The target is L-2-amino-thiazoline-4-carboxylic acid hydrolase from Bacillota, possibly a single domain of the enzyme. The site combined a helical stretch, the long loop following it and neighbouring strands, and the binder was a 125-residue nanobody.

Target sequence: MGNTKDDKHLRDVHIMAERLAILYYRMVKNIIAEVGEERAEELVKKIIWEYGTDCGLNARKHVESLGEEAKLENFHLGNDLPSVGWTLEDDRILYCPFADTWKKLDFEKWGRLYCFVDQAKYEGYNPDLRCFHDKNVLDGDDYCIIRVEEPNENES

Starting nanobody: QVQLVESGGGLVQTGGSLRLSCAASGRISKNIVMGWFRQAPGKEREFVSSIVWSSGSTFYANSVKGRFTISRDNAKNTVYLQMNSLKAEDTAVYYCAAMNFLFGNSIIPSSYRYWGQGTQVTVSS

Backbone model:
């Protein structure tokens, strides 16, 4: 068992993230086998977008339940995923347990489609937001960068 | 790499006031949320207050609303916690912490990447 409470929480998150990443891997492989790659890509993108939208709507609901507006700066009040299993440095994501699992399975191409959950999540939270992966380890970059913008309200 | 150093803790009478400071150094991004947490003996760390660095927008735990005020000084890279009308149940080690508001939940300690060493606040009757 871990040497500290933080070590235990980290391992628990990593185990759960790995299990979810393996489930995604198996589901997508079976979709590909049943309908081919072109159709599978369409279905996976739809599934991930709907899932991400649900996550974003949940975050919005939590923020509004606290009496706050669903602005980008308030996203931290939205009860989103715990970050303890990810290694973050400023705006860089140096380690992602989902991506790590998919790299080990040689599944980067399809794992990359899962990352659109972020675009869907921020748009579900607030439809004026746009999310971009300026860098992504599943595209061969050394780390991920997620950028979120408010283009309609911040027009100057 | 952000380093946080708290100061201003001490012994104070019930009903008194105390001001905590948290000096931040290193690289501070625009998406930073600074938070105060406290931990009483035998209890879990609990959220006290947070402030969005760029806007100054604040949020408070219900137990401290109206008594505590969080503020920031951008020129000094410092966050303050003004604690008024102190009660015995406010006795705790107070921690300053920082997170990115894009990731995690600011009332959950595990969402914060950077922590200070803590400063003791003791409220006596």
């Amino acid at each position: 068992m871990g040497n500290t409470k933080d070590d235990k929480h980290l391992r628990d998150v990593h185990i759960m993230a790995e299990r979810l990443a393996i489930l995604y891997y198996r589901m997508v492989k079976n979709i590909i086998a049943e309908v081919g790659e072109e159709r599978a890509e369409e279905l996976v993108k739809k599934i991930i977008w709907e899932y991400g939208t649900d996550c974003g709507l949940n975050a919005r609901k939590h923020v509004e339940s606290l009496g706050e507006e669903a602005k980008l700066e308030n996203f931290h009040l939205g009860n989103d995923l715990p970050s303890v299993g990810w290694t973050l440095e400023d705006d860089r994501i140096l380690y992602c347990p989902f991506a790590d699992t998919w790299k080990k399975l040689d599944f980067e191409k399809w794992g990359r489609l899962y990352c659109f959950v972020d675009q869907a999540k921020y748009e579900g939270y607030n439809p004026d937001l746009r999310c971009f992966h300026d860098k992504n380890v599943l595209d061969g970059d050394d780390y991920c960068i997620i950028r979120v913008e408010e283009p309609n309200e911040n027009e100057s | 790499q952000v380093q946080l150093v708290e100061s201003g803790g001490g012994l104070v009478q019930t009903g008194g006031s105390l001001r905590l400071s948290c000096a931040a150094s290193g690289r501070i991004s625009k998406n930073i949320v600074m938070g105060w947490f406290r931990q009483a003996p035998g209890k879990e760390r609990e959220f006290v207050s947070s402030i969005v660095w760029s806007s100054g927008s604040t949020f408070y735990a219900n137990s401290v609303k109206g008594r505590f005020t969080i503020s920031r000084d951008n020129a000094k890279n410092t966050v303050y916690l003004q604690m008024n009308s102190l009660k015995a149940e406010d006795t705790a080690v107070y921690y300053c912490a920082a997170m990115n508001f894009l990731f995690g939940n600011s009332i959950i300690p595990s969402s914060y990447r950077y922590w200070g060493q803590g400063t003791q606040v003791t409220v006596s009757s």

All structures and outcomes here were computed, and none was measured in a laboratory. Numbering runs sequentially along each chain rather than following an antibody scheme. Every swap was made in the binder, on the best design so far, called the template.

At the start, the binder's CDR2 lay against target L66, E73 and L77. CDR3 reached from target L72 and H76, along the loop, to the strands carrying L88 and I146. Binder R27 and E44 formed salt bridges with target D90 and K5, respectively.

The first variant carried F101W+L102E in CDR3, and the predicted outcome was a decline in binding. W101 still lay against target L72 and H76 but left E73. E102 kept the backbone hydrogen bond to target Y122 while giving up leucine's contacts with L72 and V148. A carboxylate probably suited those nonpolar neighbours poorly, although the bulkier tryptophan may have shared the blame.

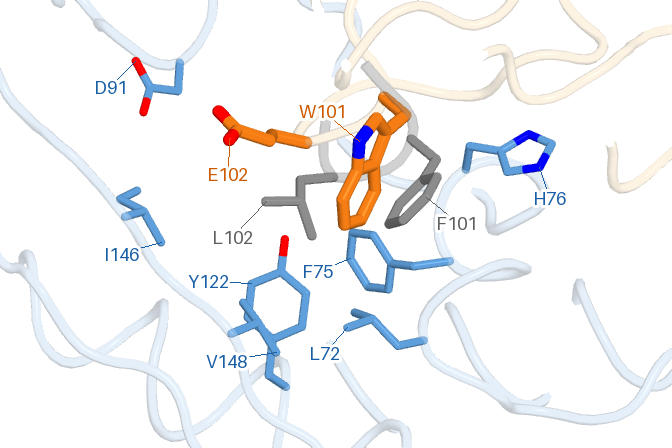
F101W+L102E near target L72, H76, Y122 and V148, with old side chains gray, new ones orange and target residues blue. The close-ups each come from a single predicted structure, whose polar contacts are dashed; some don't hold up in repeat predictions, and the text doesn't count them.

Between the template and F101P+Y114H, neither was predicted to be the better binder. Proline only grazed target F75 and H76, where phenylalanine had rested on L72, E73 and H76, and position 114 lost its faint contact with E89 and D90. A new backbone hydrogen bond from binder G104 to target L81 may have compensated.

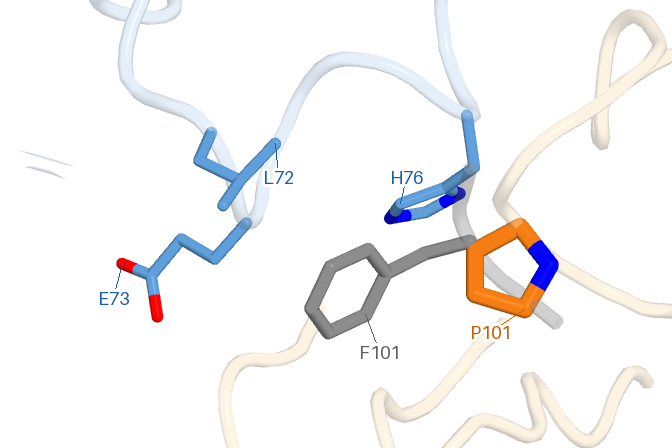
F101P beside target L72, E73 and H76.

Relative to the template, V52I in CDR2 lowered predicted affinity. The longer side chain reached target H76 as well as E73, but binder S106 lost a hydrogen bond to the H76 backbone and binder F59 shifted off target L66 toward E68 and H76. The extra carbon seemed to disturb its neighbours.

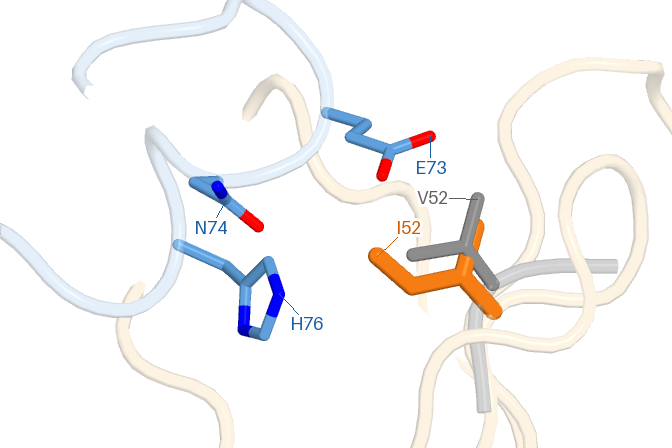
V52I beside target E73, N74 and H76.

With S55N in CDR2, the nanobody was expected to bind more loosely. Asparagine hydrogen-bonded to target E73 just as serine had, so the contacts did not explain the loss.

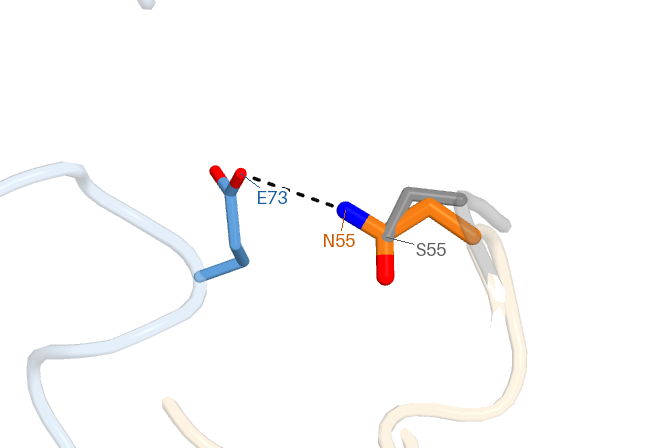
S55N with target E73.

F101L+L102Y was computed to be unfavorable for binding. L101 held target E73 and H76 but not L72. Y102 retained L72 and the backbone bond to Y122 but lost V148, which both replacements of L102 had now forfeited. Leucine may have fitted that recess best, though neither replacement was tested alone.

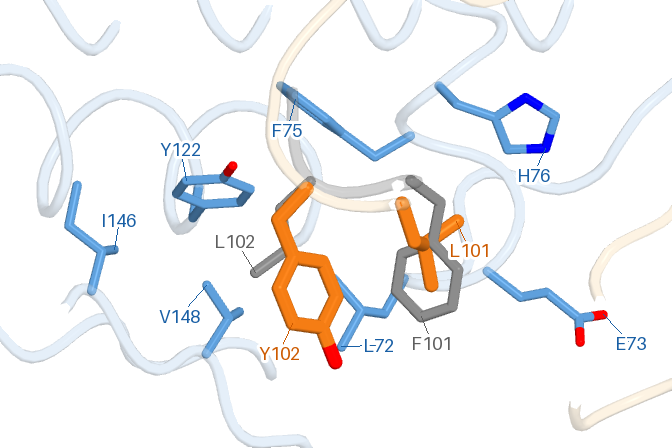
F101L+L102Y among target L72, E73, H76, Y122 and V148.

Next came S50N in CDR2, which enhanced predicted binding. Serine and asparagine both merely brushed target H76. The amide offered longer polar reach, but no changed contact accounted for the gain. This variant became the template.

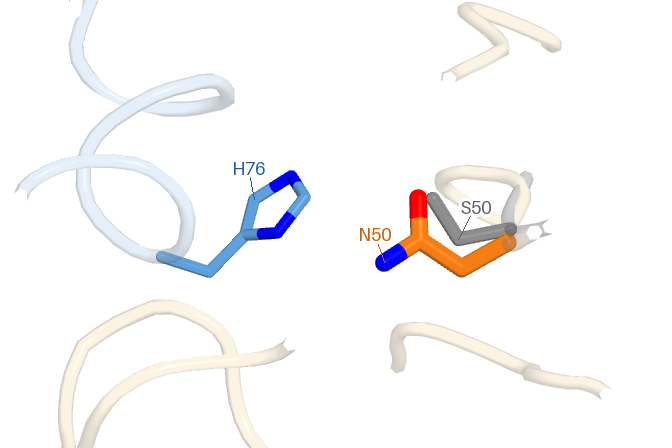
S50N near target H76.

Introducing S55Y+F103Y brought essentially no change in predicted binding. Y55 traded the hydrogen bond with target E73 for packing against it, and bonded to E150 instead. Y103 stayed on target L88 and I93, adding I146 and a backbone bond to S83. Binder V52, F101 and L102 each lost a contact with the target helix, perhaps offsetting those additions.

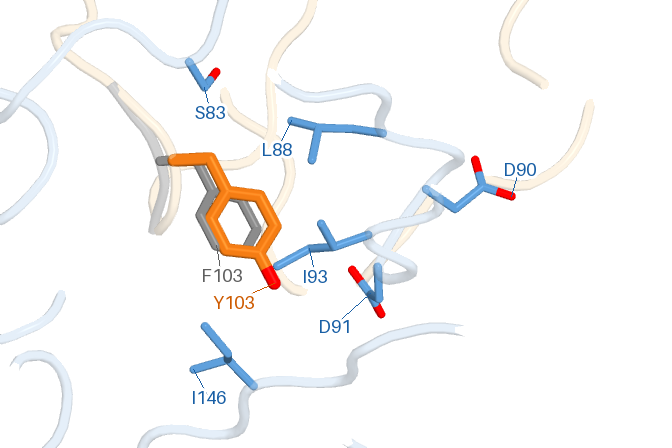
F103Y among target S83, L88, I93 and I146.

The template and F101L+S106G came out about level in modelled binding. L101 retained only target L72. Glycine gave up serine's side-chain bonding and packing with target H76 but preserved the backbone-to-backbone bond, while binder N50 gained a hydrogen bond to H76. The serine hydroxyl thus appeared dispensable in this combination.

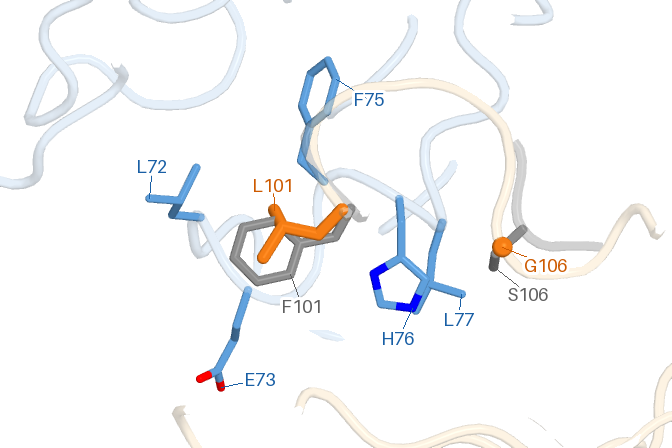
F101L+S106G beside target L72, E73, H76 and L77.

F103M+S110Y kept predicted affinity near the template's level. Flexible, nonpolar methionine maintained the contacts with target L88 and I93 and added S83. Y110 left target V84 to pack against and hydrogen-bond with H9. The pair was accommodated without a clear return and was not kept.

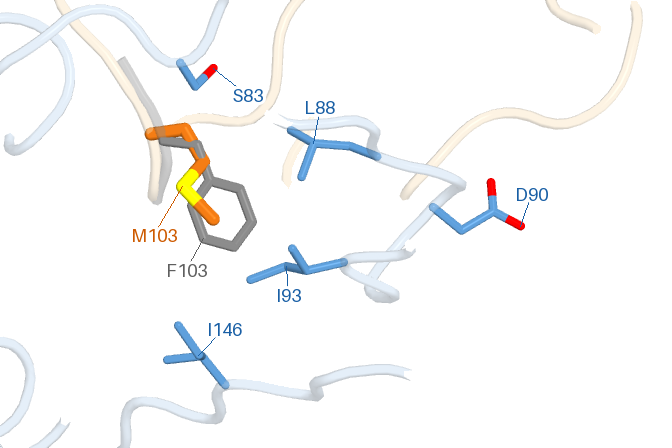
F103M among target S83, L88 and I93.

With F103P, the binder was predicted to hold the target more loosely. Proline no longer reached target L88 or I93 and only skimmed the nearby residues, while binder L102 lost its backbone bond to target Y122. Since tyrosine and methionine had been tolerated in paired swaps, the position seemed to need a sizeable nonpolar group, a backbone free of proline's constraint, or both.

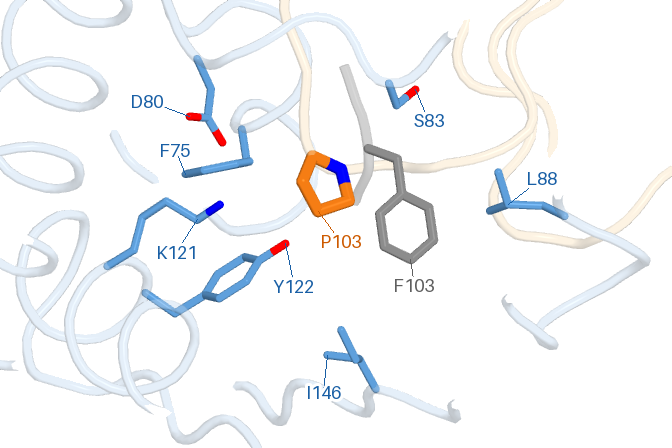
F103P near target F75, D80, S83, L88 and Y122.

F101Y+S106I was strongly unfavorable for predicted binding. I106 leaned on target H76 and L77 but made none of serine's hydrogen bonds, including the backbone one that glycine had preserved. Y101 and binder V33 both lost target H76. A branched side chain at 106 plausibly pried the backbones apart, although the two swaps were not separated.

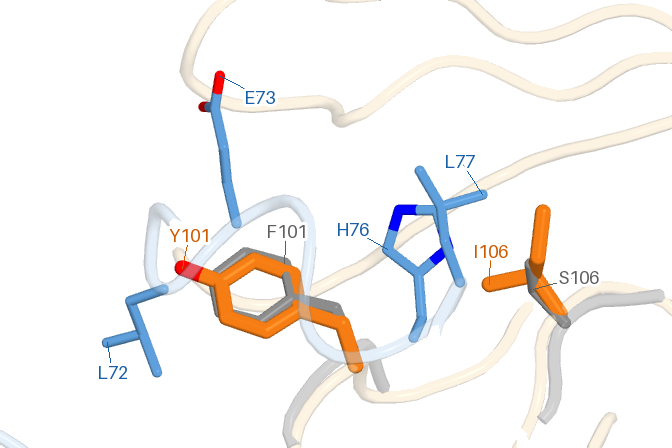
F101Y+S106I beside target L72, E73, H76 and L77.

When M99L was examined in CDR3, predicted binding was largely unaffected. Either side chain had only marginal contact with target H76. Binder R113 let go of target S83 while binder S111 gained a backbone bond to it, an apparently even exchange.

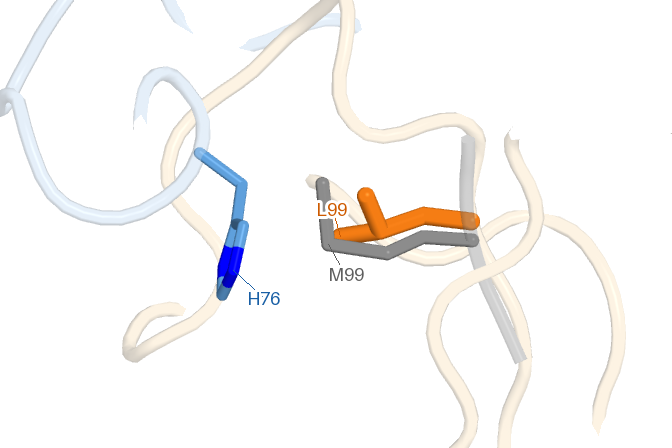
M99L near target H76.

The swap S57G in CDR2 produced no appreciable change in computed binding. Both residues sat at the fringe of target E73, so removing the side chain sacrificed little.

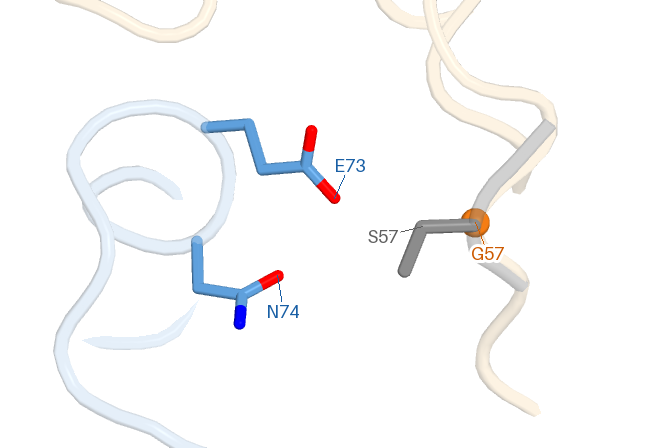
S57G near target E73 and N74.

Comparing R113Y in CDR3 with the template, the prediction favored neither. Tyrosine kept the packing on target L88 but dropped arginine's contacts with S83 and its bond to the W86 backbone. Those polar links evidently contributed little overall, perhaps because water could replace them.

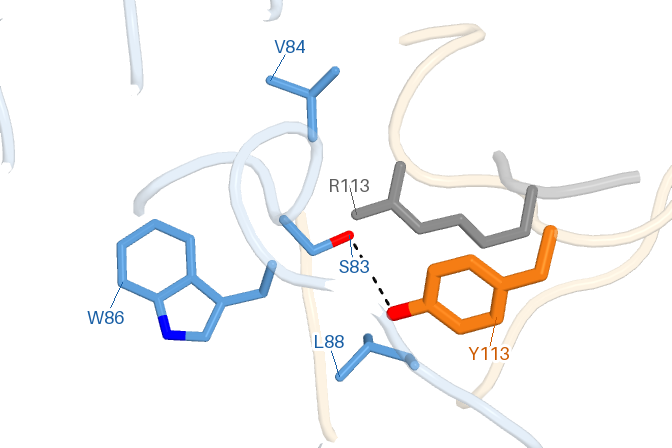
R113Y beside target S83, V84, W86 and L88.

Against the same template, F101L+S111A raised predicted affinity. L101 lay on target E73 and H76 without L72, and A111 formed a backbone hydrogen bond to target S83, which serine had only approached. Binder S29 also bonded to target D91, though binder L102 and F103 lost target L72 and I93, respectively. F101L had appeared earlier in a worse variant and a level one, so its effect could not be separated from its partners'. Both swaps entered the template.

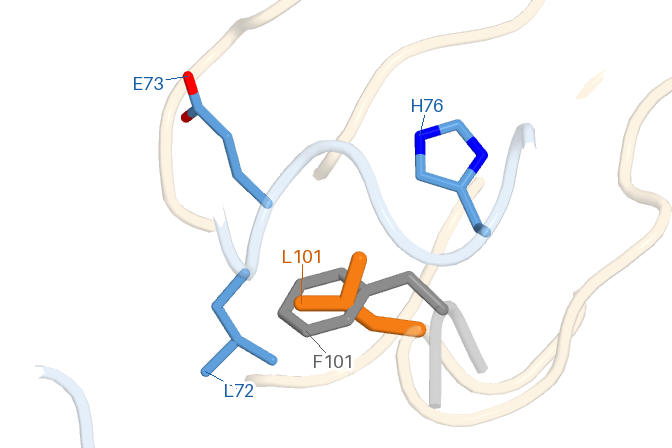
F101L beside target L72, E73 and H76.

Carrying G104S+R113K, the binder was expected to bind about as before. S104 hydrogen-bonded to the backbone of target F75, D80 and L81 and nestled against the loop. K113 bonded to the backbone of target S83 and W86, whereas arginine in this template had made only glancing contacts. The added bonds may have done no more than repay the cost of shedding water, and the pair was set aside.

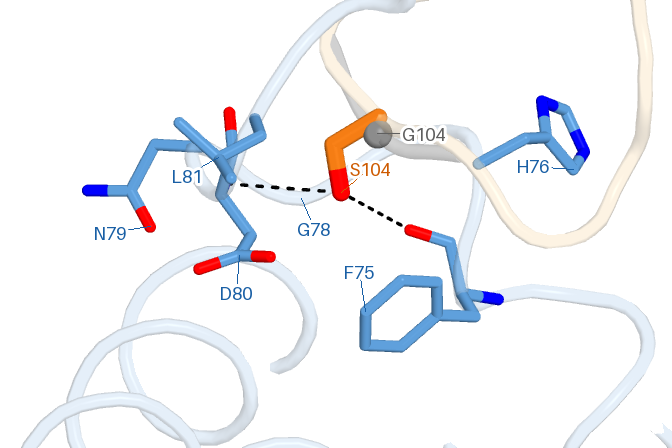
G104S among target F75, H76, G78, N79, D80 and L81.

N105M+S110W, both in CDR3, was predicted to be favorable for binding. M105 kept the backbone bonds to target H76 and G78 and the contact with N79, exchanging D80 for P82. W110 spread across target H9, P82 and V84, where serine in this template had touched only H9, and binder F103 also reached P82. Covering this nonpolar part of the loop was a plausible source of the gain, though neither swap could be credited alone. The pair was carried forward.

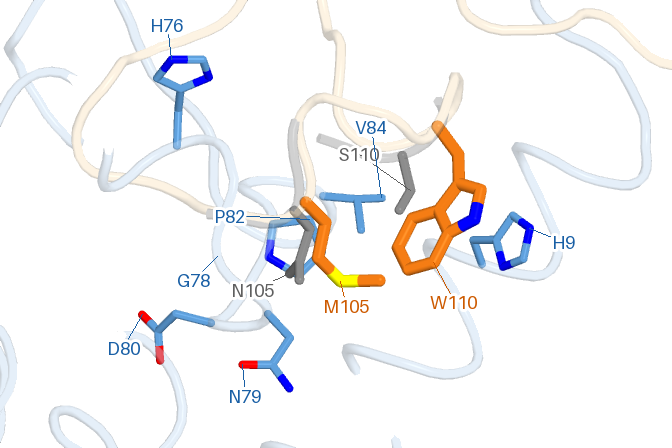
N105M+S110W along target H9, H76, N79, P82 and V84.

S106N was then examined, and it diminished predicted binding. Asparagine retained the backbone pairing, a side-chain bond and packing with target H76, but lost the bond that serine's hydroxyl had made to the H76 backbone. Because the glycine variant had also lacked that bond without a net loss, extra bulk seemed the likelier cause.

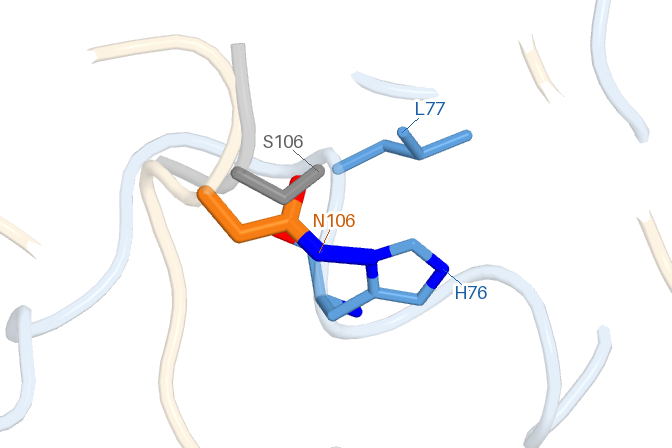
S106N beside target H76 and L77.

The best design overall was therefore the template carrying S50N+F101L+N105M+S110W+S111A. Its predicted binding was far better than the starting nanobody's, and its interface was modelled with confidence.

Final nanobody: QVQLVESGGGLVQTGGSLRLSCAASGRISKNIVMGWFRQAPGKEREFVSNIVWSSGSTFYANSVKGRFTISRDNAKNTVYLQMNSLKAEDTAVYYCAAMNLLFGMSIIPWAYRYWGQGTQVTVSS

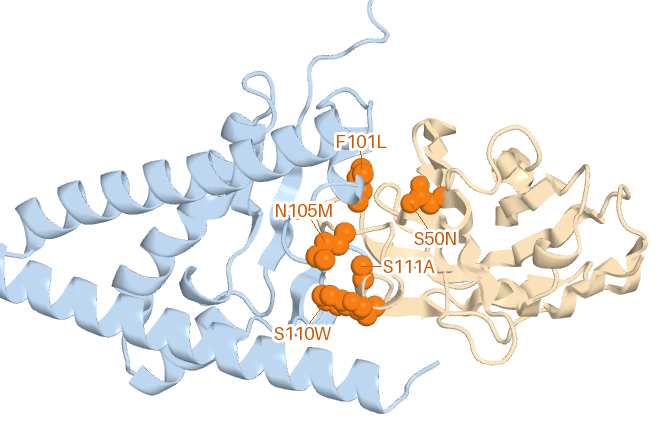
The final complex, with the target pale blue, the binder pale orange and side chains that differ from the start as orange spheres.

For this target, the predictions favored a CDR3 whose backbone paired with target H76, G78 and L81 through binder positions 104 to 106, with a small residue, preferably serine, at 106. Around that pairing they favored nonpolar cover: binder L102 against target Y122, I146 and V148, a large side chain such as F103 over target L88, and M105 together with W110 around target P82 and V84. Binder L101, on target E73 and H76, was favored in combination with A111. In CDR2 the preference was for N50, a compact V52, S55 bonded to target E73, and the unchanged F59 on target L66 and L77.

The predictions disfavored proline at binder position 103, isoleucine at 52, asparagine at 55 and larger residues at 106. Glutamate or tyrosine at 102 also looked unpromising, on evidence from paired swaps only. Binder positions 57, 99 and 113 tolerated the changes tried, and additional hydrogen bonds did not reliably improve predicted binding.